# Exploring a nanobody interface by substitution

The target is a bacterial STAS/SEC14 domain-containing protein.

Target sequence: MQEITFITYKGVRILYEDLENAKQEDVLPWIERAKGVIRSQPEKSVLALLNVKNAKFDTEVTAALKEFAKGNEPYVKFAAVYGIEGLKEIIFKSVLTFTGRKNLVLCKTLEEAKDILASKV

Starting nanobody, numbered sequentially along the chain: QVQLQESGGGLVQAGGSLRLSCAASGSSRPIDLWDWDRQAPGKQRELVATITIKGRTVYADSVKGRFTISRDNAKNTVYLQMNSLKPEDTAVYYCNAQLWYSSDSITEYWGQGTQVTVSS

Co-folded model of the target and the binder:
Amino acid sequence: MQEITFITYKGVRILYEDLENAKQEDVLPWIERAKGVIRSQPEKSVLALLNVKNAKFDTEVTAALKEFAKGNEPYVKFAAVYGIEGLKEIIFKSVLTFTGRKNLVLCKTLEEAKDILASKV
Amino acid sequence: QVQLQESGGGLVQAGGSLRLSCAASGSSRPIDLWDWDRQAPGKQRELVATITIKGRTVYADSVKGRFTISRDNAKNTVYLQMNSLKPEDTAVYYCNAQLWYSSDSITEYWGQGTQVTVSS
């Protein structure tokens, strides 16, 4: 089951959004749960870590991710994404273009992602 | 090799309507996902609308309720019906097409753009 949970890293509260190895059919239900968690937080308070390593997406998920990312904007202070390799970059470029967000980076490791997020406190 | 051809742009007065079309040639099957983007002078490119092969649509807030994206799979063509046009809608509009072979194998194609100018 794909998870969304708060973790503590170097004294910083990070929302860990775990889609590692997700199948296409698991992502839409996860998005609905994640909306509830993120959009209940104070504005500009969420430090989000999204892990999409080996996740499988389809076009429905891609469209849903655009809306998800846009709707989260008021609540997210900064986001780091791990697991974008190869052709998934097309998906995430489209999401970034739709949202216009500048408070998001792609990271090569989970440790890099956590370190970057901890630095945004 | 997939090629995209946009049409339907032009000059229109505020409050008017235009219908953009983008046809894909060279594909043996319907496009999996279509986007319309636009870029006004001096501004960054903006995604205007998305439609999936199953018909799910996404719209930018700035156009919601005024623009409608639709597709005709038999003609391998995407449309953007633009109503209640405003001067702020003036831009070059680009269609984008994706063919998905897997989550890890996606090919993307872009049209050359069509100018839409809305006069006040």

Every structure and every effect on binding described here was computed, not measured in an experiment.

## 1. L33I and S103P

In the binder's CDR1, Leu33 rested against target Thr59 and Thr62. In its CDR3, Ser103 touched target Lys56 and hydrogen-bonded to the Phe57 backbone. Together, L33I and S103P were predicted to be harmful, so the starting design remained the incumbent.

Ile33 kept leucine's partners, while Pro103 lay against target Gln24 and Lys56 without the hydrogen bond. Proline may have constrained the loop, but either substitution could have been responsible.

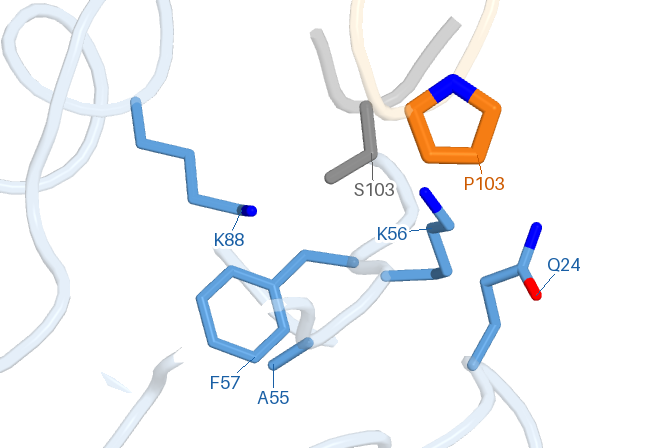
S103P beside target Gln24, Lys56 and Phe57, with the old side chain gray, the new one orange and target residues blue. Throughout, dashed lines are the polar contacts of just the one model drawn; the text counts only contacts that most of the models share.

## 2. T57R and S103R

This variant put arginine at binder Thr57, a CDR2 residue that grazed target Glu67, and at Ser103, beside target Lys56 and Phe57. The pair was predicted to be very harmful and was dropped.

Arg57 found no lasting partner. Arg103 hydrogen-bonded to target Gln24 and leaned on Phe57, while binder Asp104 lost its salt bridge to target Lys88. A long, positive side chain may fit poorly near the target's lysines, though its effect was not isolated.

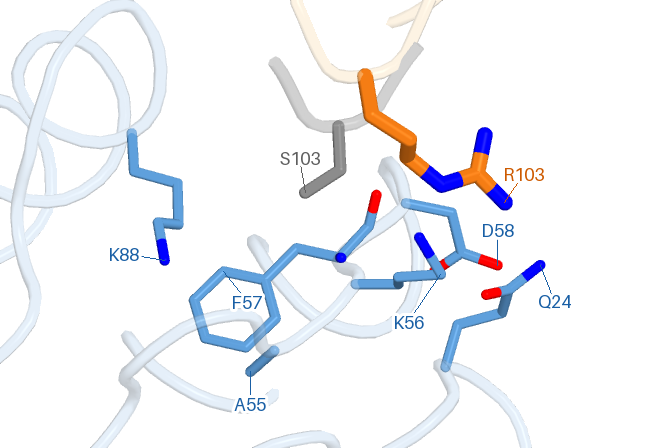
S103R among target Gln24, Lys56, Phe57 and Lys88.

## 3. V58R

Binder Val58, in CDR2, nestled against Ala63, Glu67 and Phe98 on the target's helices. Arginine here was predicted to be severely harmful, and valine stayed.

The variant could not be placed reliably on the target. Despite the nearby glutamate, a site lined by alanine and phenylalanine probably suits a compact, nonpolar side chain better.

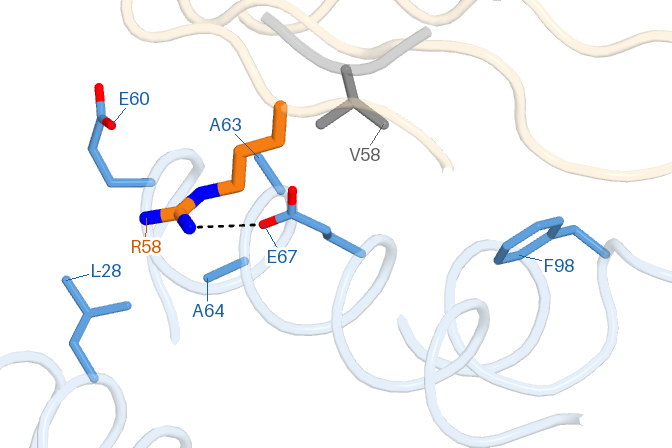
V58R with target Ala63, Glu67 and Phe98.

## 4. S28I and T107D

Neither Ser28 in the binder's CDR1 nor Thr107 in its CDR3 touched the target consistently. Combining S28I with T107D was predicted to be harmless but offered no advantage, so the incumbent stood.

Both new side chains also stayed out of contact. Binder Asp104 lost its salt bridge to target Lys88, suggesting that this pairing was dispensable.

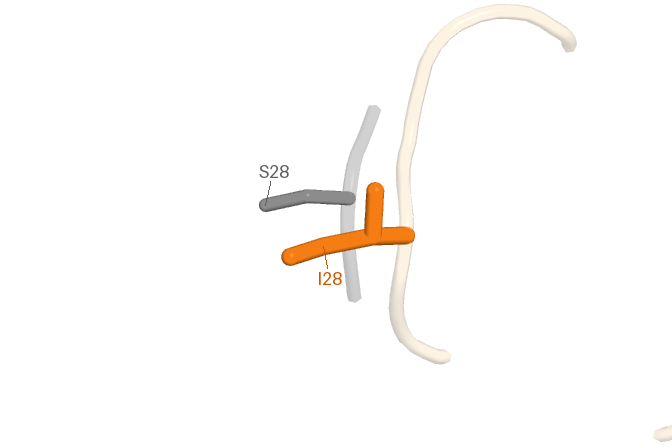
S28I, with no target residue close enough to draw.

## 5. E108H

Histidine replaced binder Glu108, a CDR3 residue that only brushed target Ile90. The substitution was predicted to be strongly harmful and was discarded.

His108 actually made fuller contact with Ile90, so the contacts do not explain the result. The lost negative charge may have mattered to the loop's shape or electrostatics.

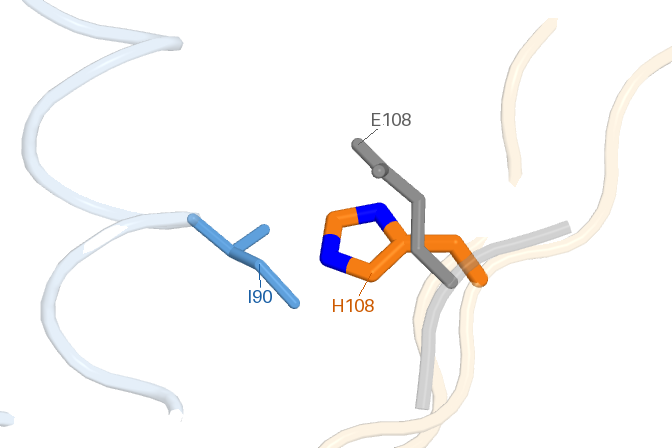
E108H next to target Ile90.

## 6. I106A

Binder Ile106, in CDR3, sat against target Ile90 and Ile91. Trimming it to alanine was predicted to be helpful, and this variant became the incumbent.

Ala106 touched target Leu87 instead, and binder Trp100 also reached Leu87. The smaller side chain plausibly let the loop settle differently on this hydrophobic patch. Binder Ser103 lost its hydrogen bond to the target's Phe57 backbone, so that bond was apparently not essential.

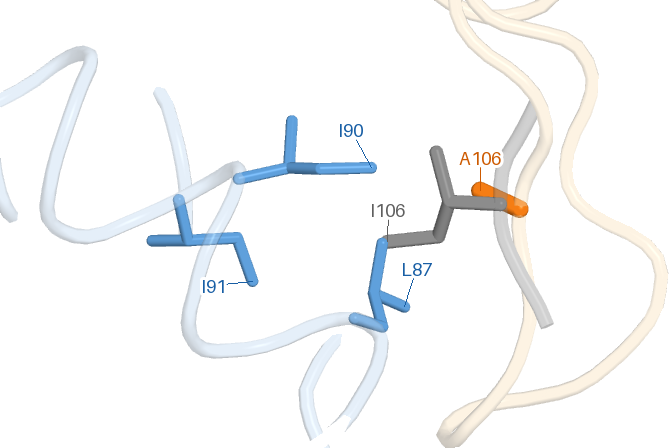
I106A with target Leu87, Ile90 and Ile91.

## 7. Q98Y

In the binder's CDR3, Gln98 made glancing contact with target Ile90. Tyrosine in its place was predicted to be very harmful and was not kept.

Tyr98 pressed on Ile90, and binder Arg45 met target Thr97. However, binder Trp100 lost target Phe57, and Ser103 lost target Lys56. The bulky ring may have gained its own contact by displacing the rest of the loop.

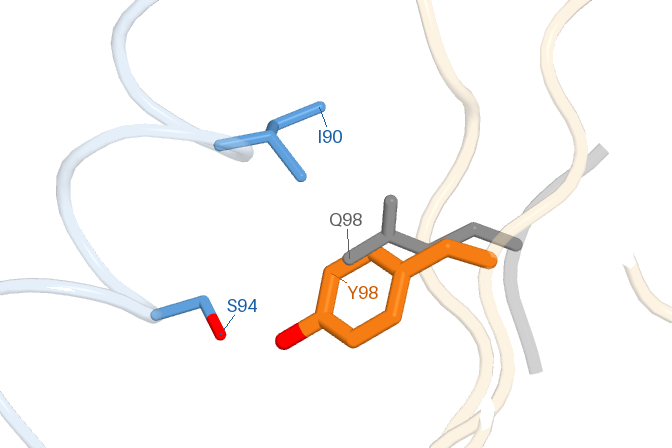
Q98Y near target Ile90 and Ser94.

## 8. L33V

Binder Leu33, which lay against target Thr59 and Thr62, was shortened to valine. Predicted to be helpful, L33V joined I106A in the incumbent.

Val33 kept only Thr59, but packing spread elsewhere: binder Leu47, Thr50 and Ile53 settled against target Ser94, Lys66 and Thr59, respectively. Target Lys66 lost its salt bridge with binder Asp35 and its hydrogen bond with Thr50, and binder Arg56 stopped packing against target Glu60. The smaller residue may have allowed a snugger fit that outweighed those losses.

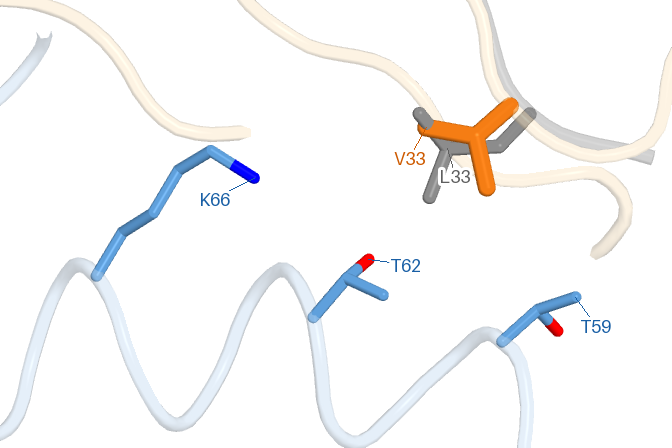
L33V with target Thr59, Thr62 and Lys66.

## 9. I53Y

Binder Ile53, in CDR2, now rested on target Thr59. Exchanging it for tyrosine was predicted to be harmful, leaving the incumbent unchanged.

Tyr53 merely skimmed target Thr59 and Glu60, although the backbone of binder Lys54 gained a hydrogen bond to Glu60. The flat ring probably could not reproduce isoleucine's close packing.

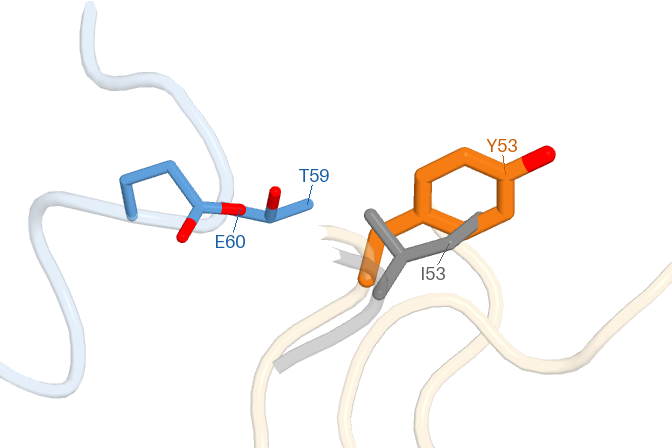
I53Y beside target Thr59 and Glu60.

## 10. Y59H and Q98R

Binder Tyr59, in CDR2, lightly touched target Phe98, while binder Gln98 by now lay against target Ile90. Y59H with Q98R was predicted to be severely harmful, and neither was carried forward.

No dependable model of the complex emerged. Arginine's bulk and charge may be unwelcome beside Ile90, which would fit the result for the bulky Q98Y, but Y59H could also have contributed.

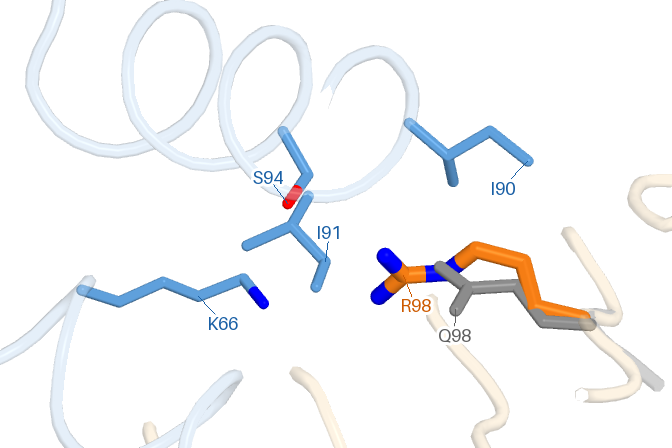
Q98R, overlaid on the earlier design's pose, with target Lys66, Ile90, Ile91 and Ser94.

## 11. T50E and S103A

These substitutions changed binder Thr50, in CDR2 against target Lys66, and Ser103, against target Lys56. The combination was predicted to be very harmful, and the incumbent held.

The binder's placement became uncertain. Glutamate can pair with lysine, but there may have been too little room for it here. The loss of serine's hydroxyl cannot be ruled out as a cause either.

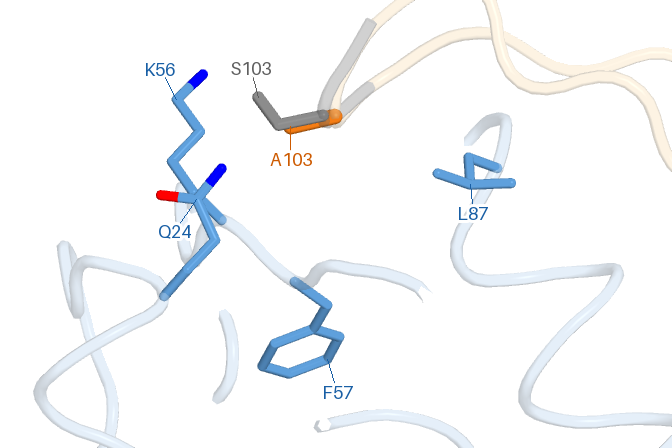
S103A with target Gln24, Lys56, Phe57 and Leu87.

## 12. K54R and Y59L

Within the binder's CDR2, Lys54 leaned on target Glu60 and Tyr59 grazed target Phe98. K54R and Y59L together were predicted to be helpful, and both entered the incumbent.

Arg54 and Leu59 made much the same contacts as their predecessors. Elsewhere, binder Val33 reached target Thr62 and Asp104 formed a salt bridge with target Lys88, while binder Trp100 let go of target Phe57 and Thr62. A small overall shift seems plausible, but the contacts credit neither substitution alone.

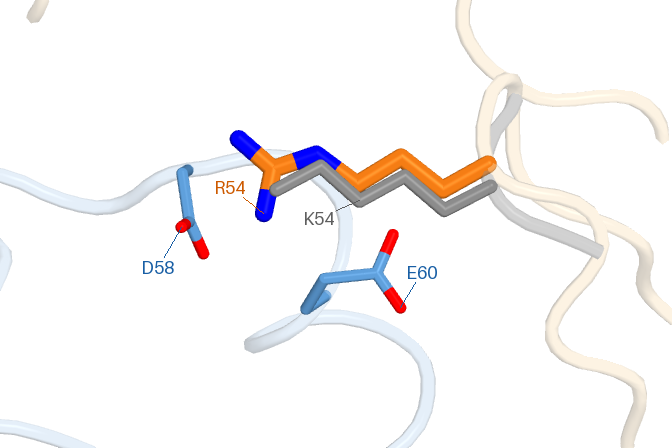
K54R near target Asp58 and Glu60.

## 13. T52D

Binder Thr52, in CDR2, touched target Thr59 and hydrogen-bonded to Glu60. Aspartate was predicted to be strongly harmful, so threonine remained.

The modelling gave no trustworthy arrangement for this variant. A likely reason is that aspartate replaced a hydrogen-bond donor with a negative charge right beside the target's negative Glu60.

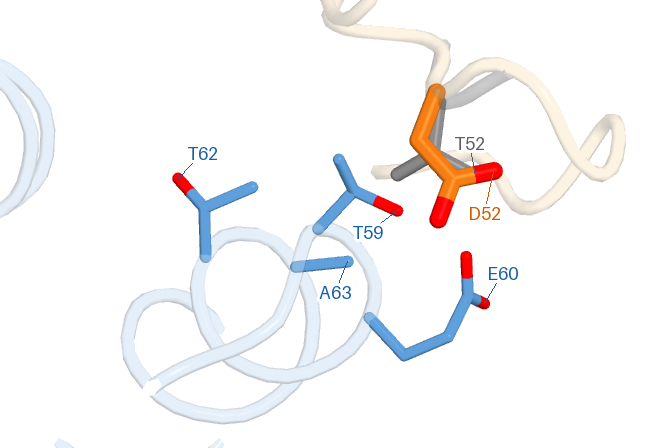
T52D, overlaid on the earlier design's pose, with target Thr59, Glu60, Thr62 and Ala63.

## 14. T107D

Binder Thr107, still without a steady target partner, was changed to aspartate on its own. The substitution was predicted to be harmless, with no clear gain, and was not adopted.

Asp107 likewise made no lasting contact, which probably explains the tolerance. Binder Trp100 recovered target Phe57 and Thr62, while binder Val33 lost Thr62, with little net effect.

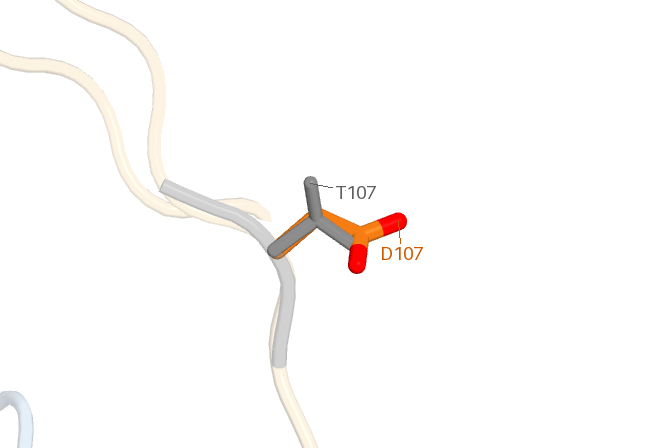
T107D, with no target residue near enough to show.

## 15. D35L

Binder Asp35, in CDR1, had only marginal contact with target Lys66 and Ser94 by this stage. Leucine there was predicted to be very harmful and was set aside.

The complex could no longer be modelled with confidence. Even without its earlier salt bridge, aspartate may have balanced the charge of target Lys66 or supported the binder's own structure.

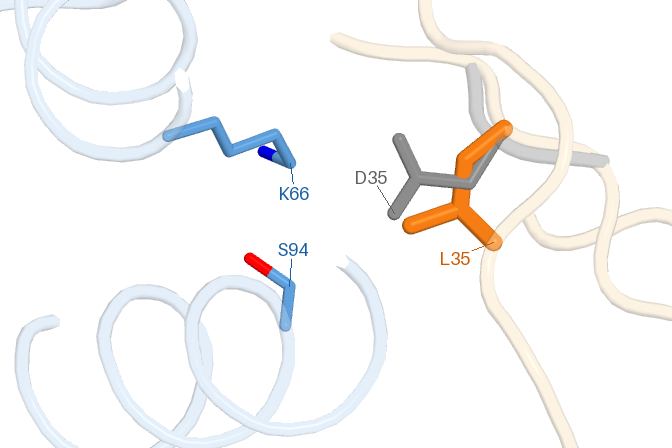
D35L, overlaid on the earlier design's pose, with target Lys66 and Ser94.

## The resulting design

The best design was variant 12, carrying L33V, K54R, Y59L and I106A. Together these were predicted to be very helpful relative to the start, and the interface was modelled with confidence.

Final sequence: QVQLQESGGGLVQAGGSLRLSCAASGSSRPIDVWDWDRQAPGKQRELVATITIRGRTVLADSVKGRFTISRDNAKNTVYLQMNSLKPEDTAVYYCNAQLWYSSDSATEYWGQGTQVTVSS

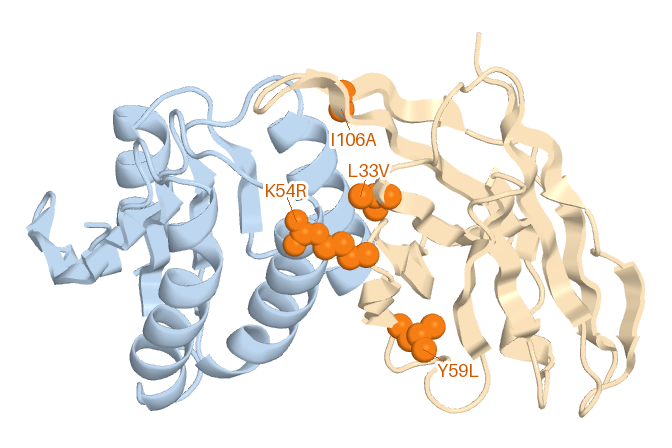
The whole final complex, with the target pale blue, the binder pale orange and side chains that differ from the start shown as orange spheres.

## What this target wants from a binder

Along the target helix from Thr59 to Glu67, the predictions favor compact binder side chains: valine at 33 and 58, isoleucine at 53, and threonine at 50 and 52, the latter hydrogen-bonding to target Glu60. Binder arginines suit the acidic residues there, with Arg54 against target Glu60 and Arg56 salt-bridged to target Glu67. The framework also takes part in the model, as binder Leu47 meets target Lys66, Ser94, Thr97 and Phe98, and binder Gln44 hydrogen-bonds to target Lys102.

At the target's hydrophobic Leu87, Ile90 and Ile91, the favored CDR3 combines a large aromatic Trp100 with a small Ala106, and keeps the polar Gln98 and acidic Glu108. Binder Asp104 adds a backbone hydrogen bond to target Leu87. Binder Ser103 is prudent to retain, although it was never changed alone.

The predictions argue against added bulk at binder positions 53, 58 and 98, negative charge at 52, and replacing the acids at 35 and 108, even where their direct contacts look slight.